Mutating a minibinder against a DUF4186 domain-containing protein

The target is a DUF4186 domain-containing protein from Actinomycetes.

Target sequence: MTSSPDPRSLDQLLDALARQPFRARFHLRGRDRATAGLKGPATLRWHAYDLIAKRLAPAEPYKDGRQTPYRGHPVFVAQHATATCCRSCLQRWHGIPKGRTLTRDEHVYVVDVICHWIAREMAGGAFSGQDPCRADPDHEIS

Starting binder sequence: PRRVKLRYVGFEYTLEEDEEHFEDNYHLLLEMLMDYQEKSGPNVILVLPGGIPVTKEMLMEYLDEDDEEKLREIARRFLEYLIDEAERRASQ

The two are predicted to dock like this:
């Protein structure tokens, strides 16, 4: 899972994140959604790479004592939704150990996760993201 | 400032009360709290000032409102709980 991820594996991880109540609350809306649309995927990827290099990649990224903002840039929203917001969350969800600088492959992986989430968010306009027949009975069999 | 070492999903974390380290971890603390509440059932884990229990619905409401001050306070209370529990266990 630490190399270039299969898109289906990444979708499964993002689906698991979307089921965690804290992570499920982060969505692109308002100004952040407008910014994502205006800048487009290529520009956002470069922004993500730069922001991650400065704010997450160092071995001790919070020397200024500030957590990733909740809003103000589409990448920040994505970081909270994907648990790439801090090294402790990155370790829990992505298995990347804290205490050392991210490798180049790990840096690229984090950017891929962020950009994939943003792309899913911008493509999704559905009200619920689930079947309108949401009354799926509790299937204990599966 | 006090601290606690704990294992969470295969990794060991040292969680500390000092503001700089707290800021690094408070989202993880909120995530842990929500997982803890789900596994513990309807038990009230934390009580905010004024006797208000912390519930999943309250956390979701504060997230919807971007109420960082309340979210930090809840995370601090949960960290205090974890430290107190660790100290209680060490004294047994």
């Amino acid at each position: 899972m630490t190399s270039s991820p299969d898109p289906r594996s990444l979708d499964q991880l993002l689906d698991a994140l979307a089921r965690q109540p804290f992570r499920a609350r982060f969505h692109l809306r308002g100004r952040d959604r407008a910014t994502a649309g205006l800048k487009g995927p290529a520009t956002l990827r470069w922004h993500a790479y730069d922001l991650i290099a400065k704010r997450l990649a160092p071995a001790e990224p919070y020397k200024d004592g500030r957590q990733t903002p909740y809003r103000g840039h589409p990448v920040f929203v994505a970081q909270h939704a994907t648990a790439t917001c801090c090294r402790s969350c990155l370790q829990r969800w992505h298995g990347i150990p804290k205490g050392r600088t991210l490798t180049r492959d790990e840096h690229v992986y984090v950017v891929d996760v962020i950009c994939h989430w943003i792309a899913r968010e911008m493509a999704g306009g559905a009200f619920s993201g689930q079947d309108p027949c949401r009354a799926d009975p509790d299937h204990e069999i599966s | 400032p006090r601290r606690v070492k704990l294992r969470y999903v295969g990794f060991e974390y040292t969680l500390e009360e000092d503001e700089e380290h707290f800021e690094d971890n408070y989202h993880l603390l909120l995530e842990m709290l929500m997982d803890y509440q789900e596994k513990s059932g309807p038990n009230v884990i934390l009580v905010l000032p004024g006797g208000i229990p912390v519930t999943k619905e309250m956390l979701m409401e504060y997230l919807d409102e971007d109420d960082e001050e309340k979210l930090r306070e809840i995370a601090r209370r949960f960290l205090e709980y974890l430290i107190d529990e660790a100290e209680r266990r060490a004294s047994q």

All structures and effects described here come from computational prediction rather than measurement, and real binding may differ.

Trial 1. Swap in Y13F and the binder is predicted to end up much weaker than the starting design, which is the first baseline. Binder Tyr13, on the second strand, only grazes target Ser88, Gln91 and Arg92, yet with phenylalanine the complex cannot be placed reliably. The hydroxyl may matter beside these polar residues, but such light contact does not explain so large a loss.

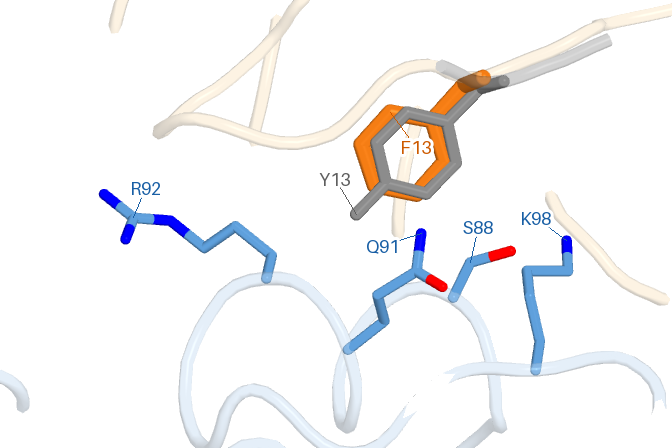
Y13F near target Ser88, Gln91 and Arg92, with the old side chain in gray, the new one in orange and target residues in blue. Only one of the repeated predictions is pictured each time, with dashes for its possible hydrogen bonds; only those that persist from model to model count as bonds in the text.

Trial 2. The H27I+L28H variant's affinity is estimated to be far lower than the baseline's. In the binder's first helix, His27 hydrogen-bonds to target Tyr70 and rests against Gln67 and His80, while Leu28 lies against target Arg92. The variant has no dependable binding mode. Isoleucine cannot make the histidine's hydrogen bond, and a polar ring may suit the arginine's aliphatic stem less than leucine does, so either mutation could be responsible.

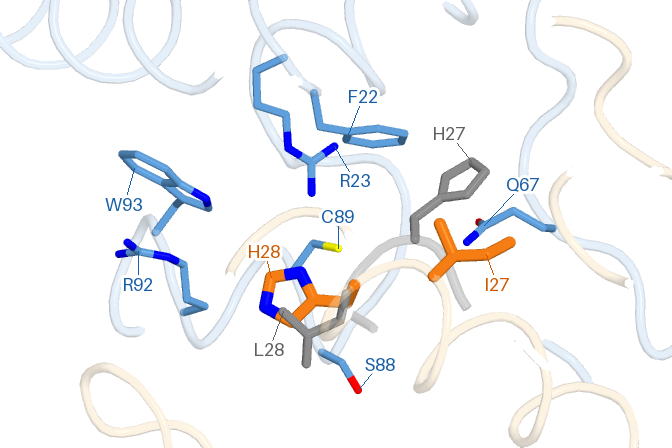
H27I+L28H overlaid on the baseline pose, near target Gln67, Ser88, Cys89 and Arg92.

Trial 3. Flag on E12R+L30Y: a large predicted affinity loss. Binder Glu12, on the second strand, has no lasting contact with the target, whereas Leu30 in the first helix sits against target Phe22. The variant's position on the target is uncertain. Crowding from the larger tyrosine is plausible, though the charge reversal at position 12 cannot be excluded.

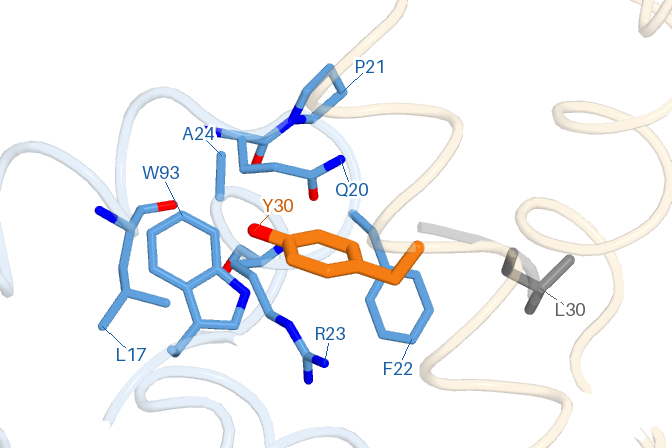
L30Y overlaid on the baseline pose, near target Pro21, Phe22, Arg23 and Trp93.

Trial 4. For F11K against the target, the prediction is favorable. Binder Phe11, on the second strand, only brushes target Gln91, and the lysine just reaches target Arg92. Elsewhere, binder Asp66 loses its contact with target Arg71. These changes do not account for the gain. F11K joins the baseline.

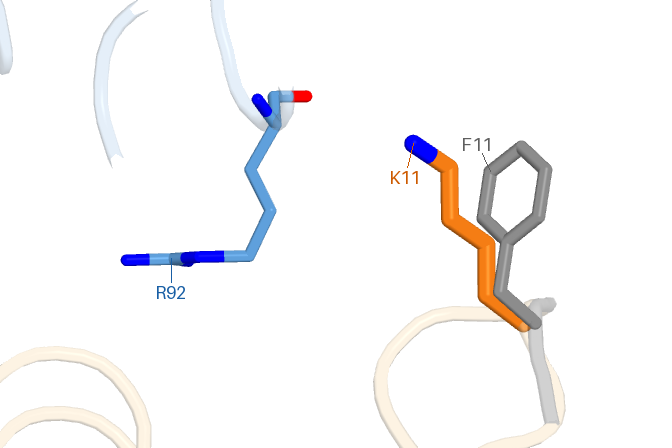
F11K beside target Arg92, with the earlier binder overlaid on the new pose.

Trial 5. Next under evaluation is E31S, and the result is a much looser predicted binder than the baseline. Binder Glu31, in the first helix, forms salt bridges with target Arg23 and Arg92, hydrogen-bonds to Trp93, and lies against Gln20 and Phe22, with a backbone hydrogen bond to Gln20 as well. Serine leaves no well-defined complex. It is probably too short to reach these partners, and it has no charge to offer the arginines.

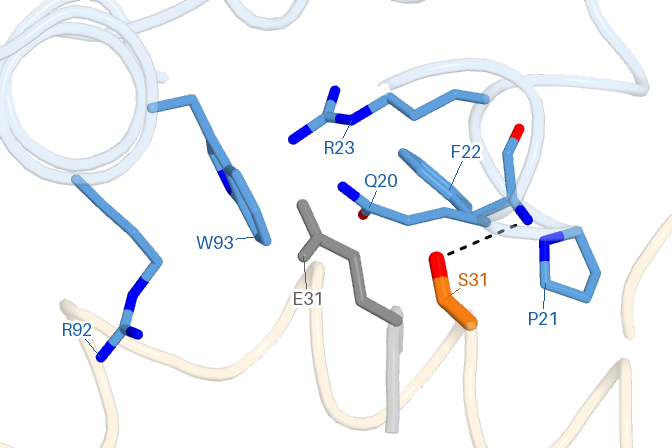
E31S among target Gln20, Phe22, Arg23, Arg92 and Trp93.

Trial 6. Swap in Y26F+L28Y and the modelled binder ends up far weaker, with no reliable placement. In the baseline's first helix, Tyr26 hydrogen-bonds to target Tyr70 and Leu28 rests on target Arg92. Phenylalanine keeps the ring at position 26 but lacks the hydroxyl, while tyrosine adds bulk at position 28. The pair cannot distinguish a lost hydrogen bond from a poor fit.

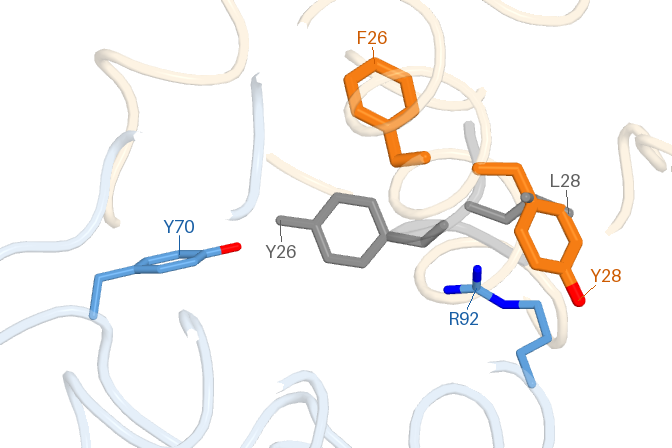
Y26F+L28Y overlaid on the baseline pose, beside target Tyr70 and Arg92.

Trial 7. The E23N variant's affinity is estimated to be higher than the baseline's. Binder Glu23, in the first helix, has a salt bridge with target Arg66. Asparagine gives that up and only skims target Asp64, Gly65 and Arg66. Shedding a negative charge near target Asp64 may be worth more than the salt bridge, although the contacts alone do not establish this. E23N is carried forward.

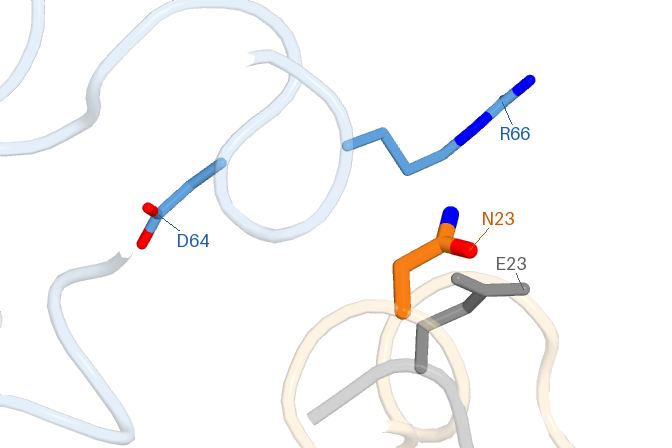
E23N beside target Asp64 and Arg66.

Trial 8. Flag on Y26N+L30I: a steep drop in predicted affinity. The binder's Tyr26 hydrogen bond to target Tyr70 and its Leu30 contact with target Phe22 give way to an uncertain binding mode. Asparagine is polar but has much less reach than tyrosine, and isoleucine branches close to the backbone, which suits a helix less well than leucine. Either change could do the damage.

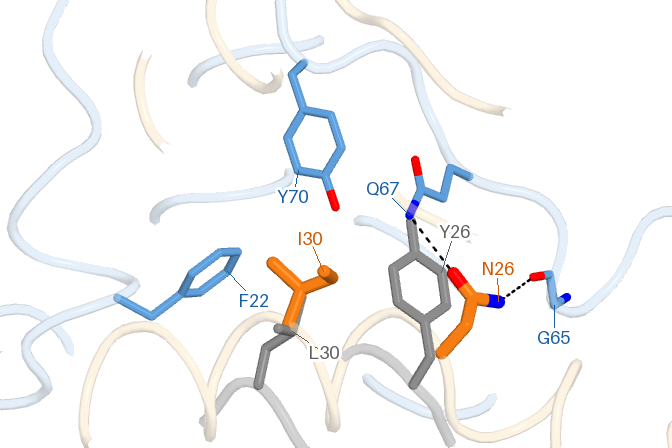
Y26N+L30I near target Phe22, Gln67 and Tyr70.

Trial 9. For D24N+L63I against the target, the prediction is essentially no effect. Binder Asp24, in the first helix, sits close to the like-charged target Asp64 but forms a salt bridge with target Lys98. Asparagine removes both interactions and keeps the backbone hydrogen bond to target Ser88. In the second helix, Leu63 touches target Phe22, Arg25, Phe26 and Tyr70, while isoleucine retains only the phenylalanines. Gains and losses may cancel, and the baseline is unchanged.

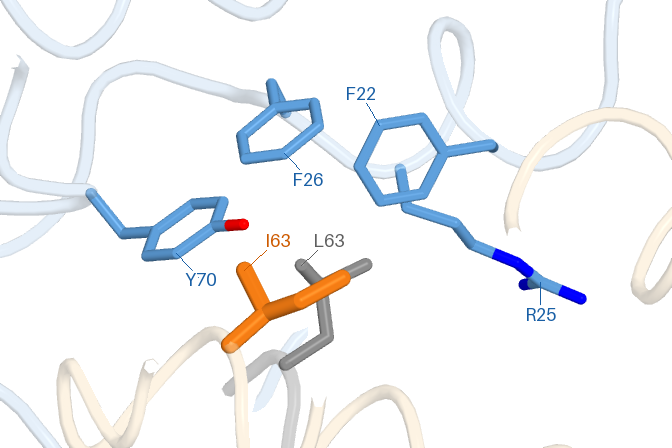
L63I among target Phe22, Arg25, Phe26 and Tyr70.

Trial 10. Next under evaluation is D35N, which gives a much looser binder in the prediction. Binder Asp35, in the first helix, has only glancing contact with target Gln20 and Pro21. Asparagine settles against Pro21, and binder His27 gains contact with target Cys85. The contacts do not explain the loss, though the negative charge may be useful near an arginine-rich surface.

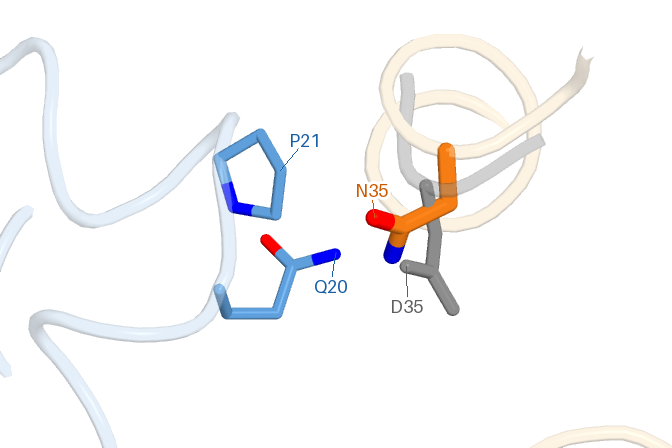
D35N beside target Gln20 and Pro21.

Trial 11. Swap in D24R+L63I and the binder is expected to end up stronger. Binder Arg24 lies against target Asp64, replacing a like-charge pairing with opposite charges. It gives up the salt bridge to target Lys98 but keeps the backbone hydrogen bond to Ser88. Binder Ile63 now rests on target Phe26 and Tyr70, and among other shifts, binder Asp35 gains a hydrogen bond to target Gln20.

This variant differs from that of trial 9 only at position 24, so arginine is favored over asparagine there, probably for its charge and reach. The separate effect of L63I is unknown. Both mutations enter the baseline.

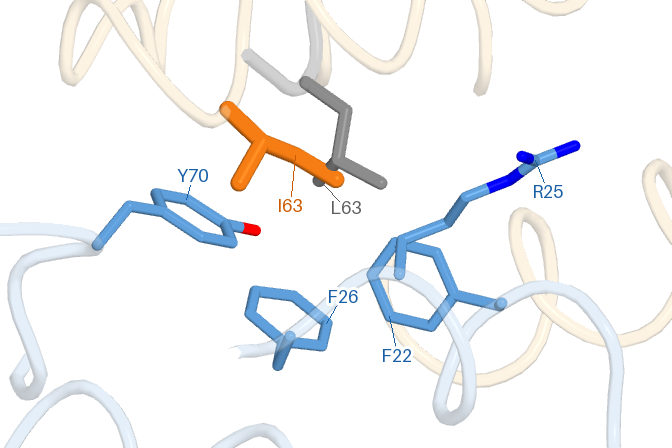
L63I, here paired with D24R, among target Phe22, Arg25, Phe26 and Tyr70.

Trial 12. The R24Q+H27F variant's affinity is estimated to be far below the baseline's, and no trustworthy complex emerges. Glutamine removes the binder's positive charge beside target Asp64. Phenylalanine cannot reproduce the hydrogen bond from binder His27 to target Tyr70, and may fit poorly where the histidine meets target Cys85 and Cys89. Since neutral Asn24 is tolerated in trial 9, position 27 is the likelier cause, but it is not isolated.

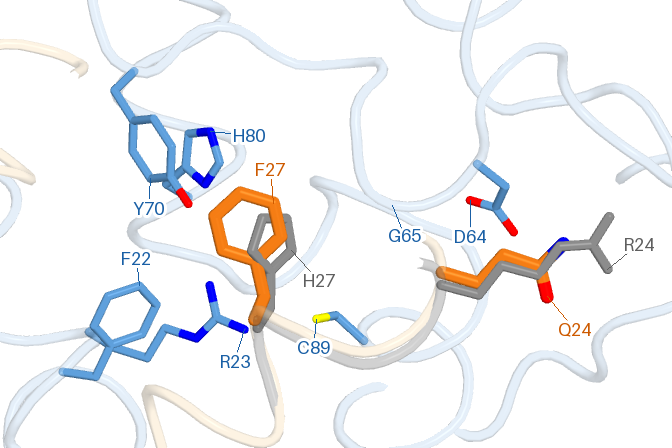
R24Q+H27F overlaid on the baseline pose, near target Asp64, Tyr70, His80 and Cys89.

Trial 13. Flag on E31L: a large computed affinity loss. Leucine offers more nonpolar bulk than the earlier serine, but it cannot replace binder Glu31's salt bridges to target Arg23 and Arg92 or its hydrogen bond to Trp93. The binder again has no dependable placement, suggesting that filling this site is not enough without the carboxylate.

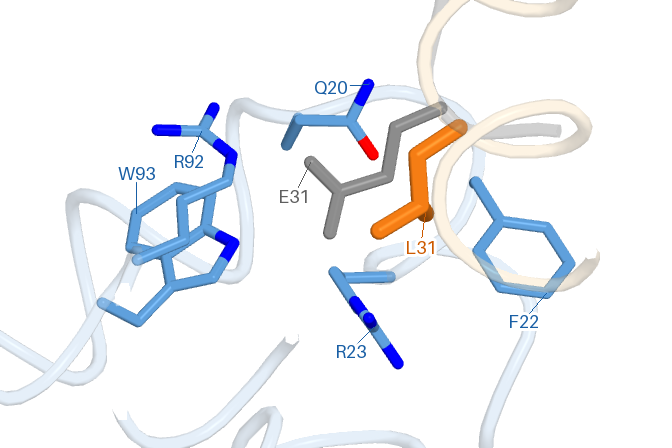
E31L overlaid on the baseline pose, among target Phe22, Arg23, Arg92 and Trp93.

Trial 14. For K11Q+M60D against the target, the prediction is favorable. Neither lysine nor glutamine at binder position 11 holds a steady target contact. In the second helix, Met60 merely rests against target Arg25, whereas aspartate forms a salt bridge with it. Binder Arg24 loses its backbone hydrogen bond to target Ser88. The new charge pair is the more plausible source of the gain, though the mutations are not separated. Both are carried forward.

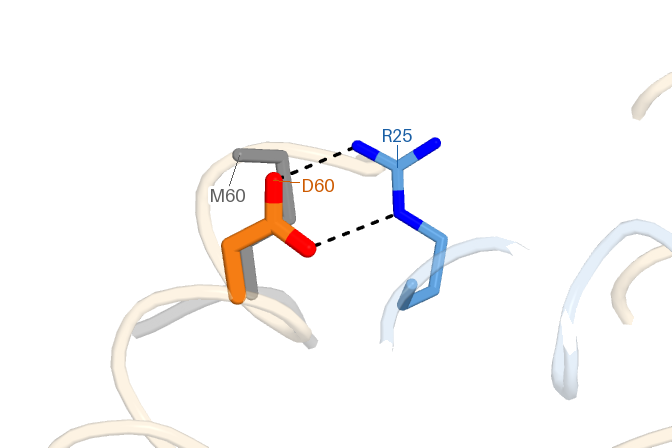
M60D beside target Arg25.

Trial 15. Next under evaluation is D60W, and the resulting binder is predicted to be far looser than the baseline. Tryptophan lies against target Arg25 but cannot keep the aspartate's salt bridge. Binder Lys56 and Ile63 both lose contact with that arginine, and new contacts from binder His27 and Ile63 to target Phe22 do not compensate. Together with the earlier methionine, this suggests that Arg25 is better served by an opposite charge than by nonpolar bulk.

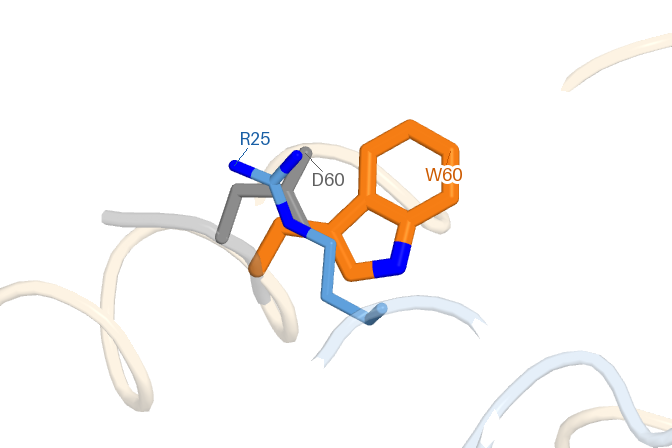
D60W beside target Arg25.

Trial 16. Swap in E31R and the binder ends up much weaker in the prediction, without a well-defined complex. The mutation puts a positive charge where binder Glu31 bridges target Arg23 and Arg92, so repulsion is likely. With serine and leucine also faring badly, the simplest reading is that this site needs an acidic side chain.

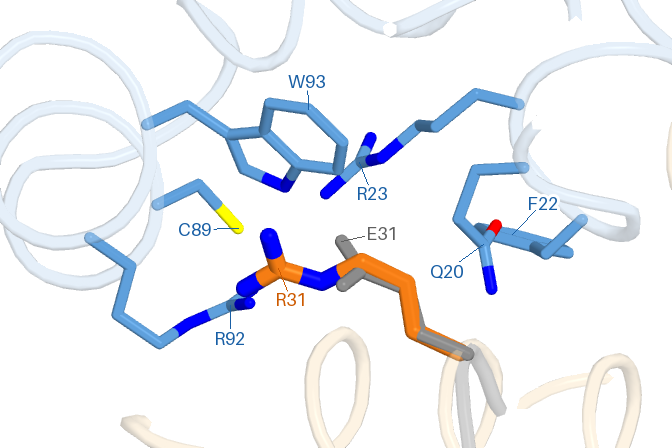
E31R overlaid on the baseline pose, among target Gln20, Arg23, Arg92 and Trp93.

Trial 17. The Q11I+D64P variant's affinity is estimated to be much lower than the baseline's. Binder position 11 stays clear of the target. Binder Asp64, in the second helix, has a salt bridge with target Arg71, whereas proline only grazes target Arg25. Binder Ile63 also loses target Phe26, although binder Glu65 gains a salt bridge with target Arg29. Proline may distort the helix as well as removing the charge, but a contribution from Q11I remains possible.

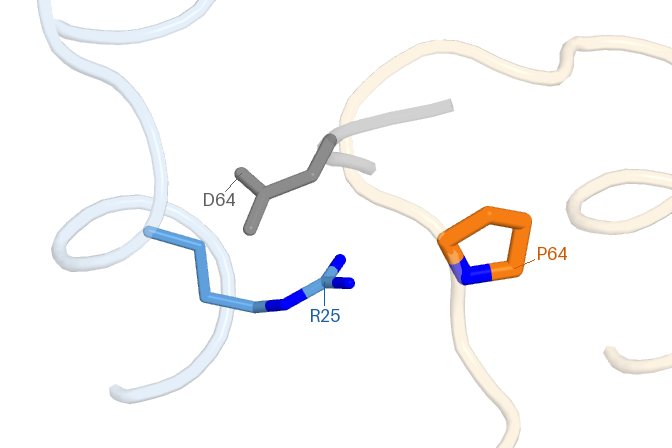
D64P near target Arg25, with the earlier binder overlaid on the new pose.

Trial 18. Flag on N25S+R72E: a large expected affinity loss. Binder Asn25, in the first helix, hydrogen-bonds to target Ser88, and binder Arg72, in the third, lies against target Arg66 despite their like charges. Neither replacement keeps a steady contact, so the charge reversal yields no salt bridge. The binder shifts, losing the hydrogen bonds from Tyr26 and His27 to target Tyr70 and the salt bridge from Arg24 to target Glu60. Asn25 may help hold the helix in place, but either mutation could cause the shift.

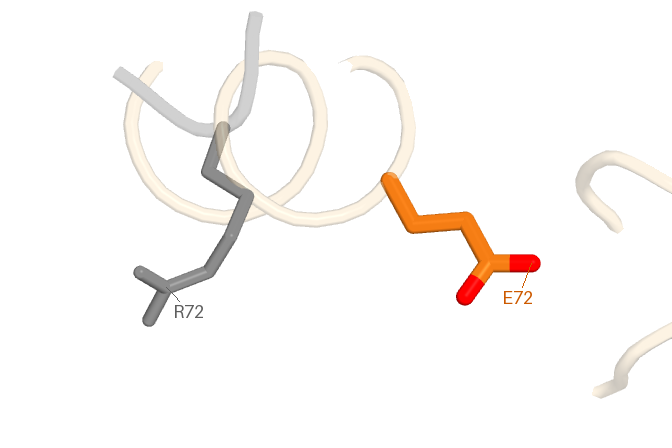
R72E, with the earlier binder overlaid on the new pose and no target residue close enough to be drawn.

The best design overall is the baseline set in trial 14, carrying F11Q+E23N+D24R+M60D+L63I relative to the start. It is predicted to bind far better than the starting design, with a confidently modelled interface.

Final binder sequence: PRRVKLRYVGQEYTLEEDEEHFNRNYHLLLEMLMDYQEKSGPNVILVLPGGIPVTKEMLDEYIDEDDEEKLREIARRFLEYLIDEAERRASQ

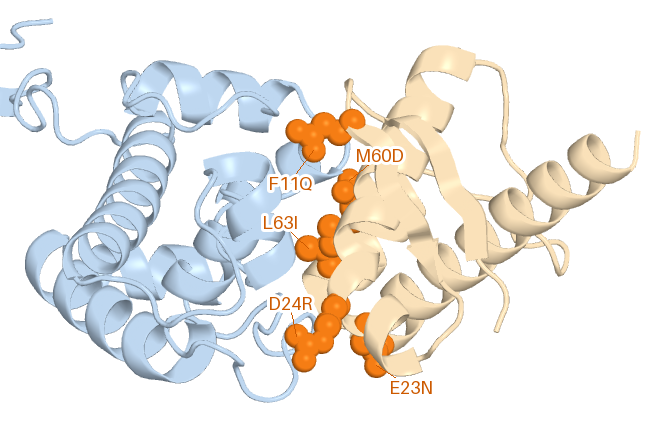
The whole final complex, with the target in pale blue, the binder in pale orange and the side chains that differ from the start as orange spheres.

The predictions favor a binder whose first helix carries the core of the interface. The clearest requirement is glutamate at position 31, facing target Arg23, Arg92 and Trp93, where small polar, nonpolar and positive replacements all fare badly. Around it, they favor keeping binder Asn25 for its hydrogen bond to target Ser88, Tyr26 and His27 for theirs to target Tyr70, and Leu28 and Leu30 against target Arg92 and Phe22. These five are changed only in paired mutations, so their individual importance is less certain.

Farther out, the predictions favor matching local charge. Binder Arg24 forms salt bridges with target Glu60 and Asp64 in the best design, and neutral asparagine is preferred to glutamate at neighboring position 23. On the second helix, binder Asp60 and Asp64 pair with target Arg25 and Arg71, while the aliphatic Ile63 meets target Phe26 and Tyr70.

The changes to avoid, on these predictions, are removing the charge at binder positions 31 or 35, removing the hydroxyl of Tyr13, placing tryptophan at position 60 and probably introducing proline at position 64. Tyr13 and Asp35 matter more than their light contacts suggest, so a residue at the edge of the interface is not necessarily free to change.